# A nanobody against a peptide ABC transporter substrate-binding protein

The target is a peptide ABC transporter substrate-binding protein from Pseudomonadota, or possibly one domain of it.

Target sequence: MRDIRESDWKVLRRLHPLALDRYCERTLGECVQIATGGAESAHARYLALYRLVQARDKTLGMAFDNPRRSTAIMTLISLARLDLLTASELDALSDETREAILRALEPLD

Starting nanobody: QLQLVESGGGLVQAGGSMRLSCAASRNIGFGRAGWHRQAPGKQRELVAKIQIGYTGYADSVKGRFTISRDNTKNTVYLQMNSLKVEDTAVYYCAAYDGMTGETYWGQGTQVTVSS

The site is largely helical. Target Tyr23, Arg26, Glu30 and Gln33 form a mostly polar stretch, a loop runs from Asp83 to Thr86, and Ala87, Leu90, Leu102 and Leu105 offer a nonpolar surface. Initially, the binder's CDR1 and CDR3 loops meet the target around Arg26 and Asp83, while CDR2 reaches target Leu90 and the C-terminal tail. Numbering is sequential along each chain and follows no antibody scheme.

All structures and outcomes here are computed predictions, with nothing measured in a laboratory. Each variant is built on the current lead, at first the starting nanobody, and compared with it. Substitutions carry forward only when their variant becomes the lead.

## Gly29→Arg, Lys49→Arg and Gly98→Leu

Together, these substitutions give a large predicted loss. In the lead, binder Gly29 lies near target Arg26 and Asp83, binder Lys49 forms a salt bridge with target Asp109, and the Gly98 backbone in CDR3 hydrogen-bonds to target Asp83. The variant cannot be placed reliably. Bulky replacements for the glycines may crowd the target loop, although no single cause is isolated.

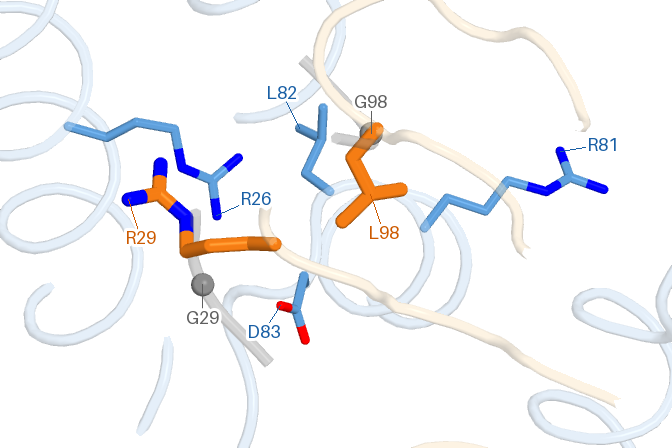
Gly98→Leu and Gly29→Arg near target Arg26 and Asp83, with old side chains in gray, new ones in orange and target residues in blue. Each close-up shows one of several predicted models, with close polar atoms joined by dashes; a bond that most other predictions lack is treated as absent in the text.

## Ile28→Phe, Gly31→Asn, Gln51→Ile and Ile52→Leu

This variant underperforms in silico. Binder Asn31 gains a hydrogen bond to target Asp83, and Ile51 and Leu52 in CDR2 both reach target Leu105. However, the binder shifts, position 28 loses its backbone hydrogen bond to target Arg26, and bonds to target Gln33 disappear. These losses may outweigh the new nonpolar contacts.

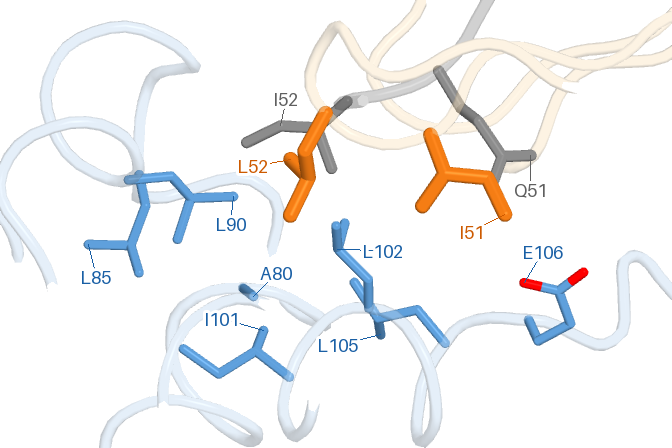
Ile52→Leu and Gln51→Ile beside target Leu90, Leu102, Leu105 and Glu106.

## Gly29→Pro, Gly31→Asn, Gln51→Ile and Tyr54→Arg

The predicted effect is positive, and all four substitutions enter the current lead. Where two CDR1 glycines only grazed the target, Pro29 rests against target Arg26 and Asp83, while Asn31 meets target Asp83 and hydrogen-bonds to the Leu85 backbone. Replacing glycines may both fill space and steady the loop.

In CDR2, Arg54 forms a salt bridge with target Asp91 and contacts Leu102, where tyrosine had no stable partner, though it also approaches the like-charged target Arg98. Binder Ile51 gives up glutamine's hydrogen bond to the target tail. Asn31 and Ile51 also appear in the preceding variant, so their presence alone does not ensure a gain.

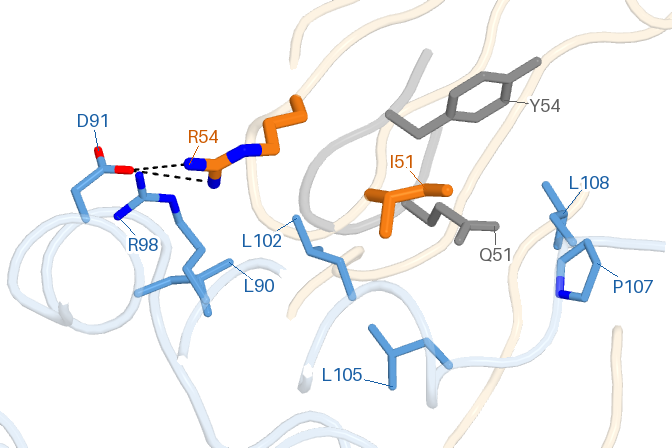
Gln51→Ile and Tyr54→Arg with target Asp91, Arg98, Leu102 and Leu105.

## Asn27→Phe, Asp97→Gly, Thr100→Glu and Thr103→Leu

This combination is predicted to impair binding. Removing binder Asp97 takes a negative charge away from target Asp83, but none of the new residues makes a substantial contact. Meanwhile, binder Asn31 loses its bond to target Leu85. Relieving an apparent repulsion may count for less than preserving the arrangement of the loops.

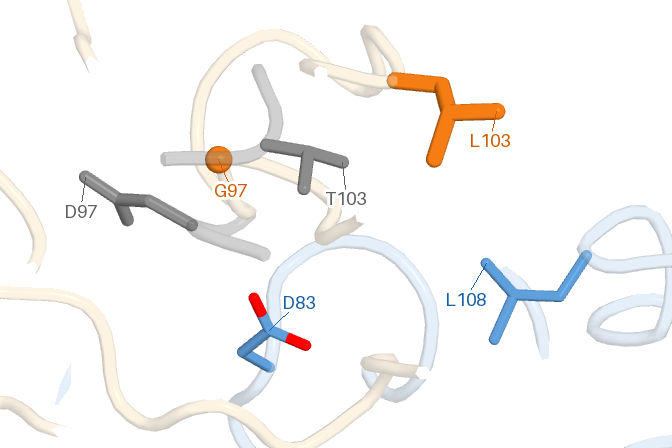
Asp97→Gly and Thr103→Leu near target Asp83 and Leu108.

## Tyr96→Arg, Asp97→Lys and Thr103→Trp

A large predicted loss follows these CDR3 substitutions. In the lead, binder Tyr96 and Thr103 only skim the target, and Asp97 lies near target Asp83. Positive charges might seem suited to that aspartate, yet no dependable binding mode emerges. The old contacts do not explain a loss this large.

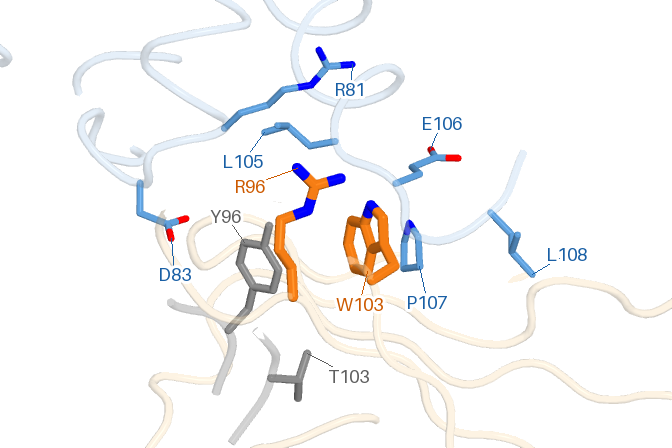
Tyr96→Arg and Thr103→Trp with target Arg81, Asp83 and Leu108.

## Gly34→Tyr, Arg54→Thr and Asp97→Thr

Here the predicted effect is negative. Tyr34 in CDR1 gains contact with target Pro107, but the short, neutral Thr54 cannot keep arginine's salt bridge to target Asp91. Binder Thr97 removes the like-charge pairing with target Asp83. Elsewhere, binder Asn31 trades its bond to target Leu85 for one to Asp83, and binder Met99 leaves target Tyr23 and Arg56, so the cost may be spread across all three loops.

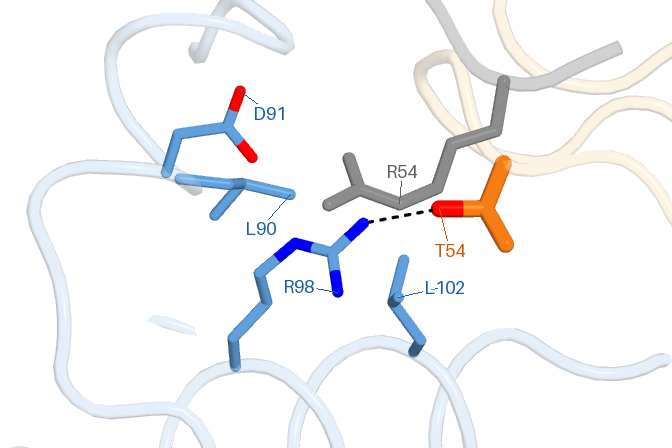
Arg54→Thr beside target Asp91, Arg98 and Leu102.

## Ile52→Val and Asp97→Thr

The pair underperforms the current lead in silico. Binder Val52, one carbon smaller than isoleucine, keeps target Ala87 and Leu90 but no longer reaches Leu105, while binder Thr97 finds no lasting partner. The binder shifts, and its Asn31 and Gly98 lose their hydrogen bonds to the target loop. Either substitution could be responsible.

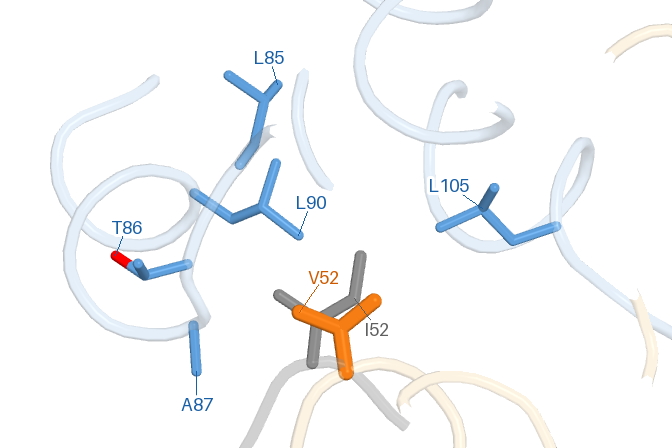
Ile52→Val among target Thr86, Ala87, Leu90 and Leu105.

## Ile52→Leu, Gly53→Thr, Arg54→Lys and Thr100→Arg

Predicted binding is essentially unchanged, and the lead stays. Binder Leu52 nestles among target Leu90, Leu102 and Leu105, and Thr53 lies against target Ala87 and Leu90. Binder Lys54 pairs with target Glu99 in place of Asp91. Arg100 in CDR3 gains a salt bridge to target Glu30 but sits near target Arg56, so attraction and repulsion may offset each other.

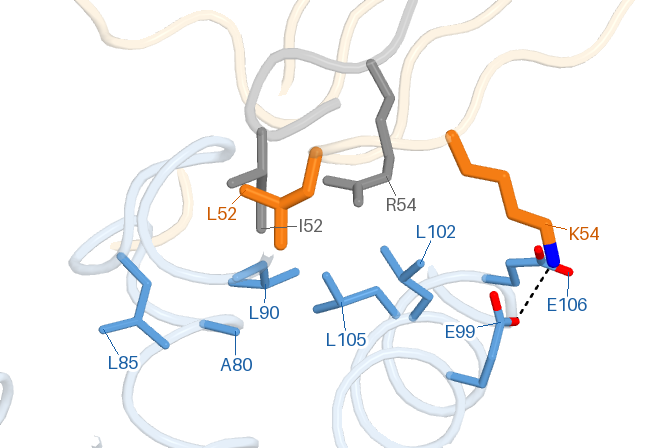
Ile52→Leu and Arg54→Lys with target Leu90, Glu99, Leu102 and Leu105.

## Ile28→Phe, Ile52→Leu and Arg54→Ser

These substitutions are about neutral in silico and are not kept. Binder position 28 stays without a stable contact, Leu52 adds target Thr86, and Ser54 gives up arginine's contacts. A salt bridge between binder Asp97 and target Arg26 appears, as does a hydrogen bond to target Gln33, perhaps compensating for the missing arginine.

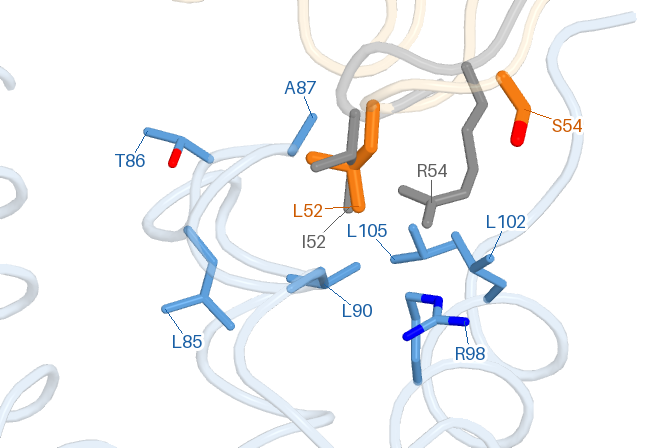
Ile52→Leu and Arg54→Ser near target Thr86, Leu90, Arg98 and Leu102.

## Pro29→Asn, Ala33→Gly and Gly98→Glu

The predicted effect is strongly negative. The variant, which has no trustworthy placement, replaces both the proline resting on target Arg26 and Asp83 and the glycine whose backbone bonds to that aspartate. Binder Ala33 has only a glancing contact in the lead. Glutamate at 98 could bring bulk and negative charge against target Asp83, though the CDR1 changes may also contribute.

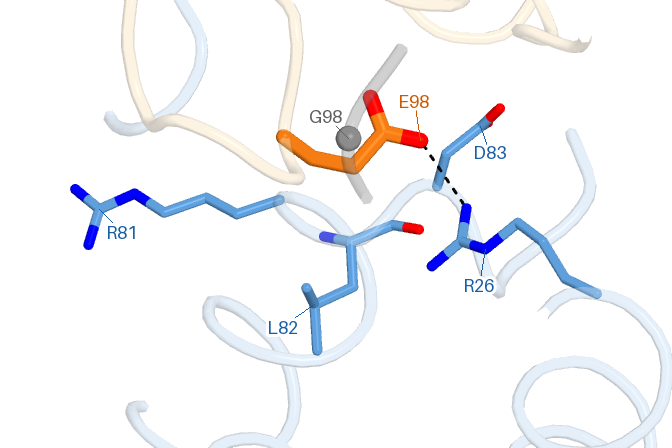
Gly98→Glu beside target Arg26, Arg81, Leu82 and Asp83.

## Gly53→Ser and Gly101→Arg

This pair yields a predicted gain and joins the current lead. Ser53 in CDR2 sits against target Ala87, which glycine only brushed, while position 101 in CDR3 has no stable contact before or after. Binder Arg26 regains target Glu30 and Gln33, and binder Ile51 meets target Glu106, although Arg54 leaves both target Asp91 and Arg98. The benefit may come from these distributed adjustments and cannot be assigned to either substitution.

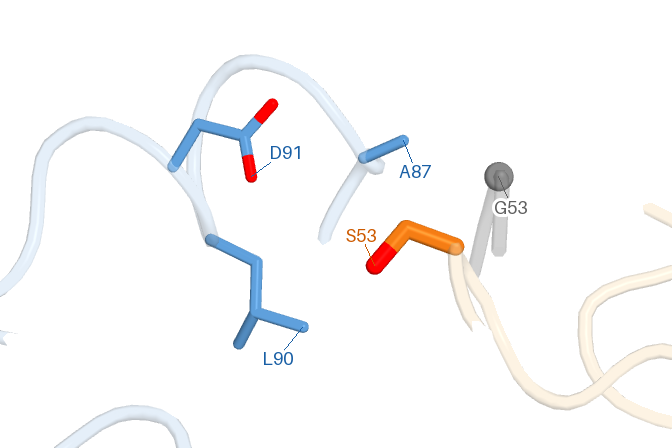
Gly53→Ser next to target Ala87, Leu90 and Asp91.

## Ser53→Leu, Asp97→Lys, Gly98→Tyr and Met99→Ile

These changes are predicted to impair binding severely. In the lead, binder Ser53 touches target Ala87, Gly98 bonds to target Asp83, and Met99 lies among target Tyr23, Arg26, Thr27 and Arg56. An aromatic ring at 98 and a branched chain at 99 may fit poorly, especially beside a charge reversal at 97. No reliable complex is available to confirm this.

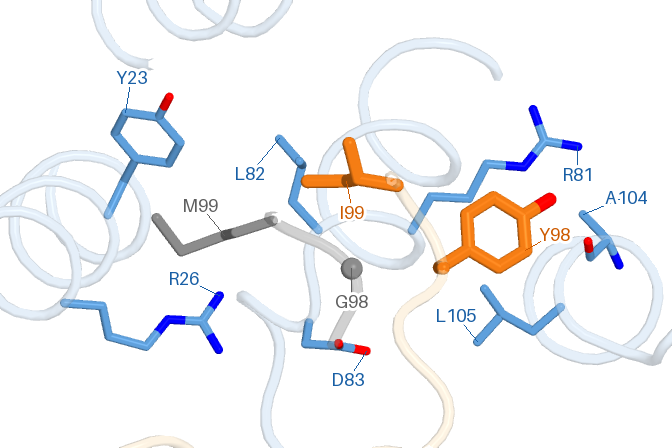
Met99→Ile and Gly98→Tyr near target Tyr23, Arg26 and Asp83, with the variant overlaid on the lead's pose.

## Pro29→Gln, Ile51→Phe, Asp97→His and Met99→Leu

The variant underperforms by a wide margin in silico, and its position on the target is unresolved. All three binder loops are altered: Pro29 and Met99 both adjoin target Arg26 in the lead, Asp97 is near target Asp83, and Ile51 meets target Leu105 and Glu106. Phe51 and Leu99 remain nonpolar but change shape, which may matter, as may the loss of proline's rigidity.

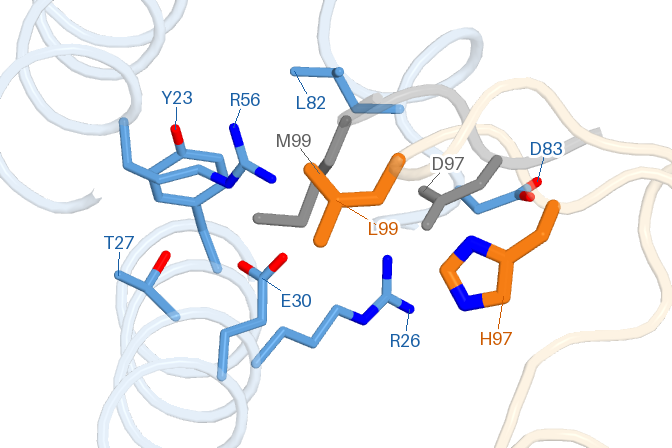
Met99→Leu and Asp97→His with target Tyr23, Arg26, Glu30 and Asp83.

## Thr55→Leu and Thr100→Pro

The result is a large predicted loss, with no credible docked arrangement. Direct contacts explain little, since Thr55 in CDR2 has no steady partner and Thr100 only grazes target Glu30 and Arg56. Proline restricts the backbone and removes an amide hydrogen, so it may distort CDR3 beside Gly98 and Met99.

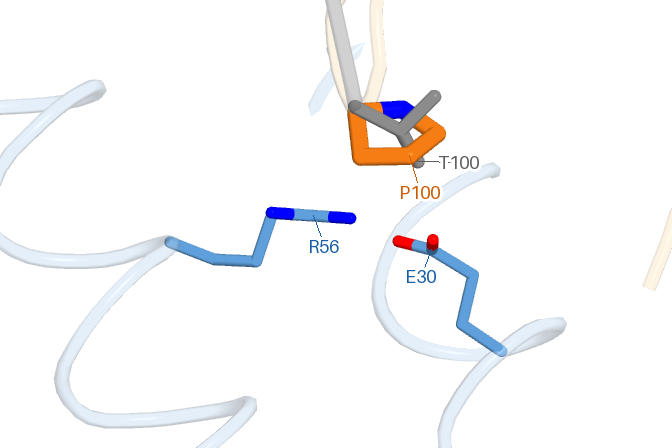
Thr100→Pro near target Glu30 and Arg56.

## Ile28→Phe, Ile52→Leu and Thr100→Ser

This variant outperforms the current lead in silico and replaces it. Binder Leu52 retains target Ala87, Leu90, Leu102 and Leu105 and adds Thr86. Binder Phe28 has no persistent contact, Ser100 remains peripheral, and some contacts in and near CDR1 are lost. Leucine may suit the nonpolar surface, but the Phe28 and Leu52 pair has already appeared in one losing and one neutral variant. The gain therefore seems to depend on Ser100 or the surrounding sequence.

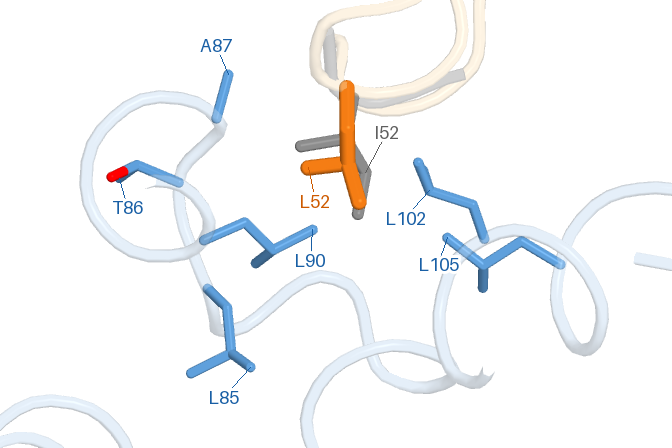
Ile52→Leu among target Thr86, Ala87, Leu90, Leu102 and Leu105.

## Asn31→Tyr, Arg32→Tyr, Ile51→Arg and Leu52→Ile

A steep predicted loss accompanies this set, leaving its contacts uncertain. In the lead, binder Asn31 bonds to the target Leu85 backbone, while binder Arg32 bonds to the target Arg81 backbone and forms a salt bridge with Asp83. Tyrosines are unlikely to reproduce that network. Binder Arg51 could also put a charge against target Leu105, whereas Ile52 merely restores a residue of earlier leads.

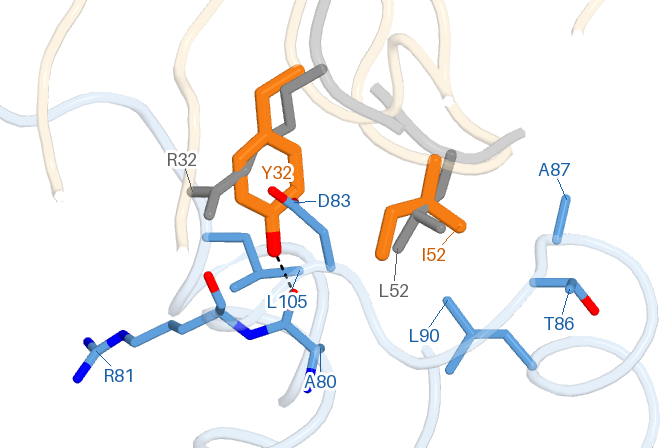
Leu52→Ile and Arg32→Tyr with target Arg81, Asp83, Leu90 and Leu105.

## Asn31→Trp and Arg32→Tyr

These neighboring substitutions are predicted to impair binding greatly. No well-defined complex results even with CDR2 untouched, so changing this CDR1 pair is enough. The rings probably crowd the target loop and disrupt the bonds to its Arg81, Asp83 and Leu85, although the two positions' shares cannot be separated.

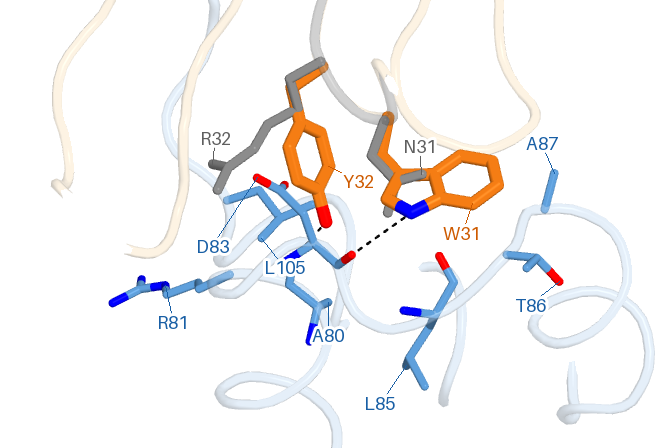
Arg32→Tyr and Asn31→Trp beside target Arg81, Asp83 and Leu85.

## Asn31→Asp, Arg32→Tyr and Ser53→Leu

The predicted effect is sharply negative, and the binder cannot be positioned with confidence. Aspartate preserves asparagine's size but brings a negative charge toward target Asp83, just as binder position 32 loses its positive one. Repulsion is a plausible cause. Binder Leu53 also adds bulk where serine lightly touches target Ala87.

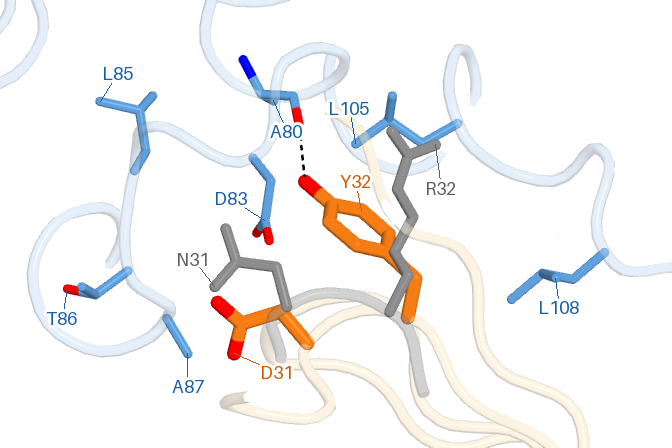
Arg32→Tyr and Asn31→Asp near target Ala80, Asp83 and Leu85.

## The final design and what the target favors

The best design is the Ile28→Phe, Ile52→Leu and Thr100→Ser variant, which inherits Gly29→Pro, Gly31→Asn, Gln51→Ile, Gly53→Ser, Tyr54→Arg and Gly101→Arg. It shows a large predicted gain over the start, and its interface is modelled with moderate confidence.

Final nanobody: QLQLVESGGGLVQAGGSMRLSCAASRNFPFNRAGWHRQAPGKQRELVAKIILSRTGYADSVKGRFTISRDNTKNTVYLQMNSLKVEDTAVYYCAAYDGMSRETYWGQGTQVTVSS

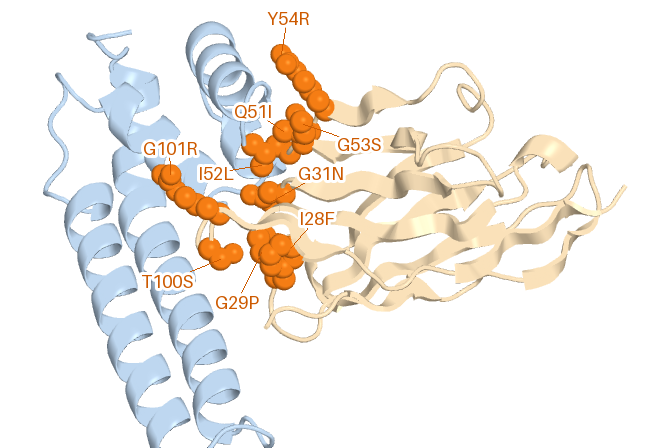
The whole final complex, with the target in pale blue, the binder in pale orange and side chains that differ from the start as orange spheres.

The predictions favor a polar grip on and around the target's Asp83 loop, supplied by a small neutral amide at binder position 31, arginine at 32 and the backbone of Gly98. Beside it, a rigid Pro29 and a flexible, nonpolar Met99 lie against target Arg26, with the methionine also reaching target Tyr23.

On the target's leucine-rich surface, the predictions favor aliphatic side chains at binder positions 51 and 52, with a small serine at 53. Binder Arg54 ends up paired with target Glu99 and Glu106, but its partners vary, and variants carrying lysine or serine there hold level.

The changes to avoid are larger residues at binder position 98, aromatic pairs at 31 and 32, and probably proline at 100. Every variant that replaces Pro29, Met99 or Asp97 also underperforms in silico, even though Asp97 sits near acidic target residues. Because all substitutions come in groups, these preferences are best supported as a combination.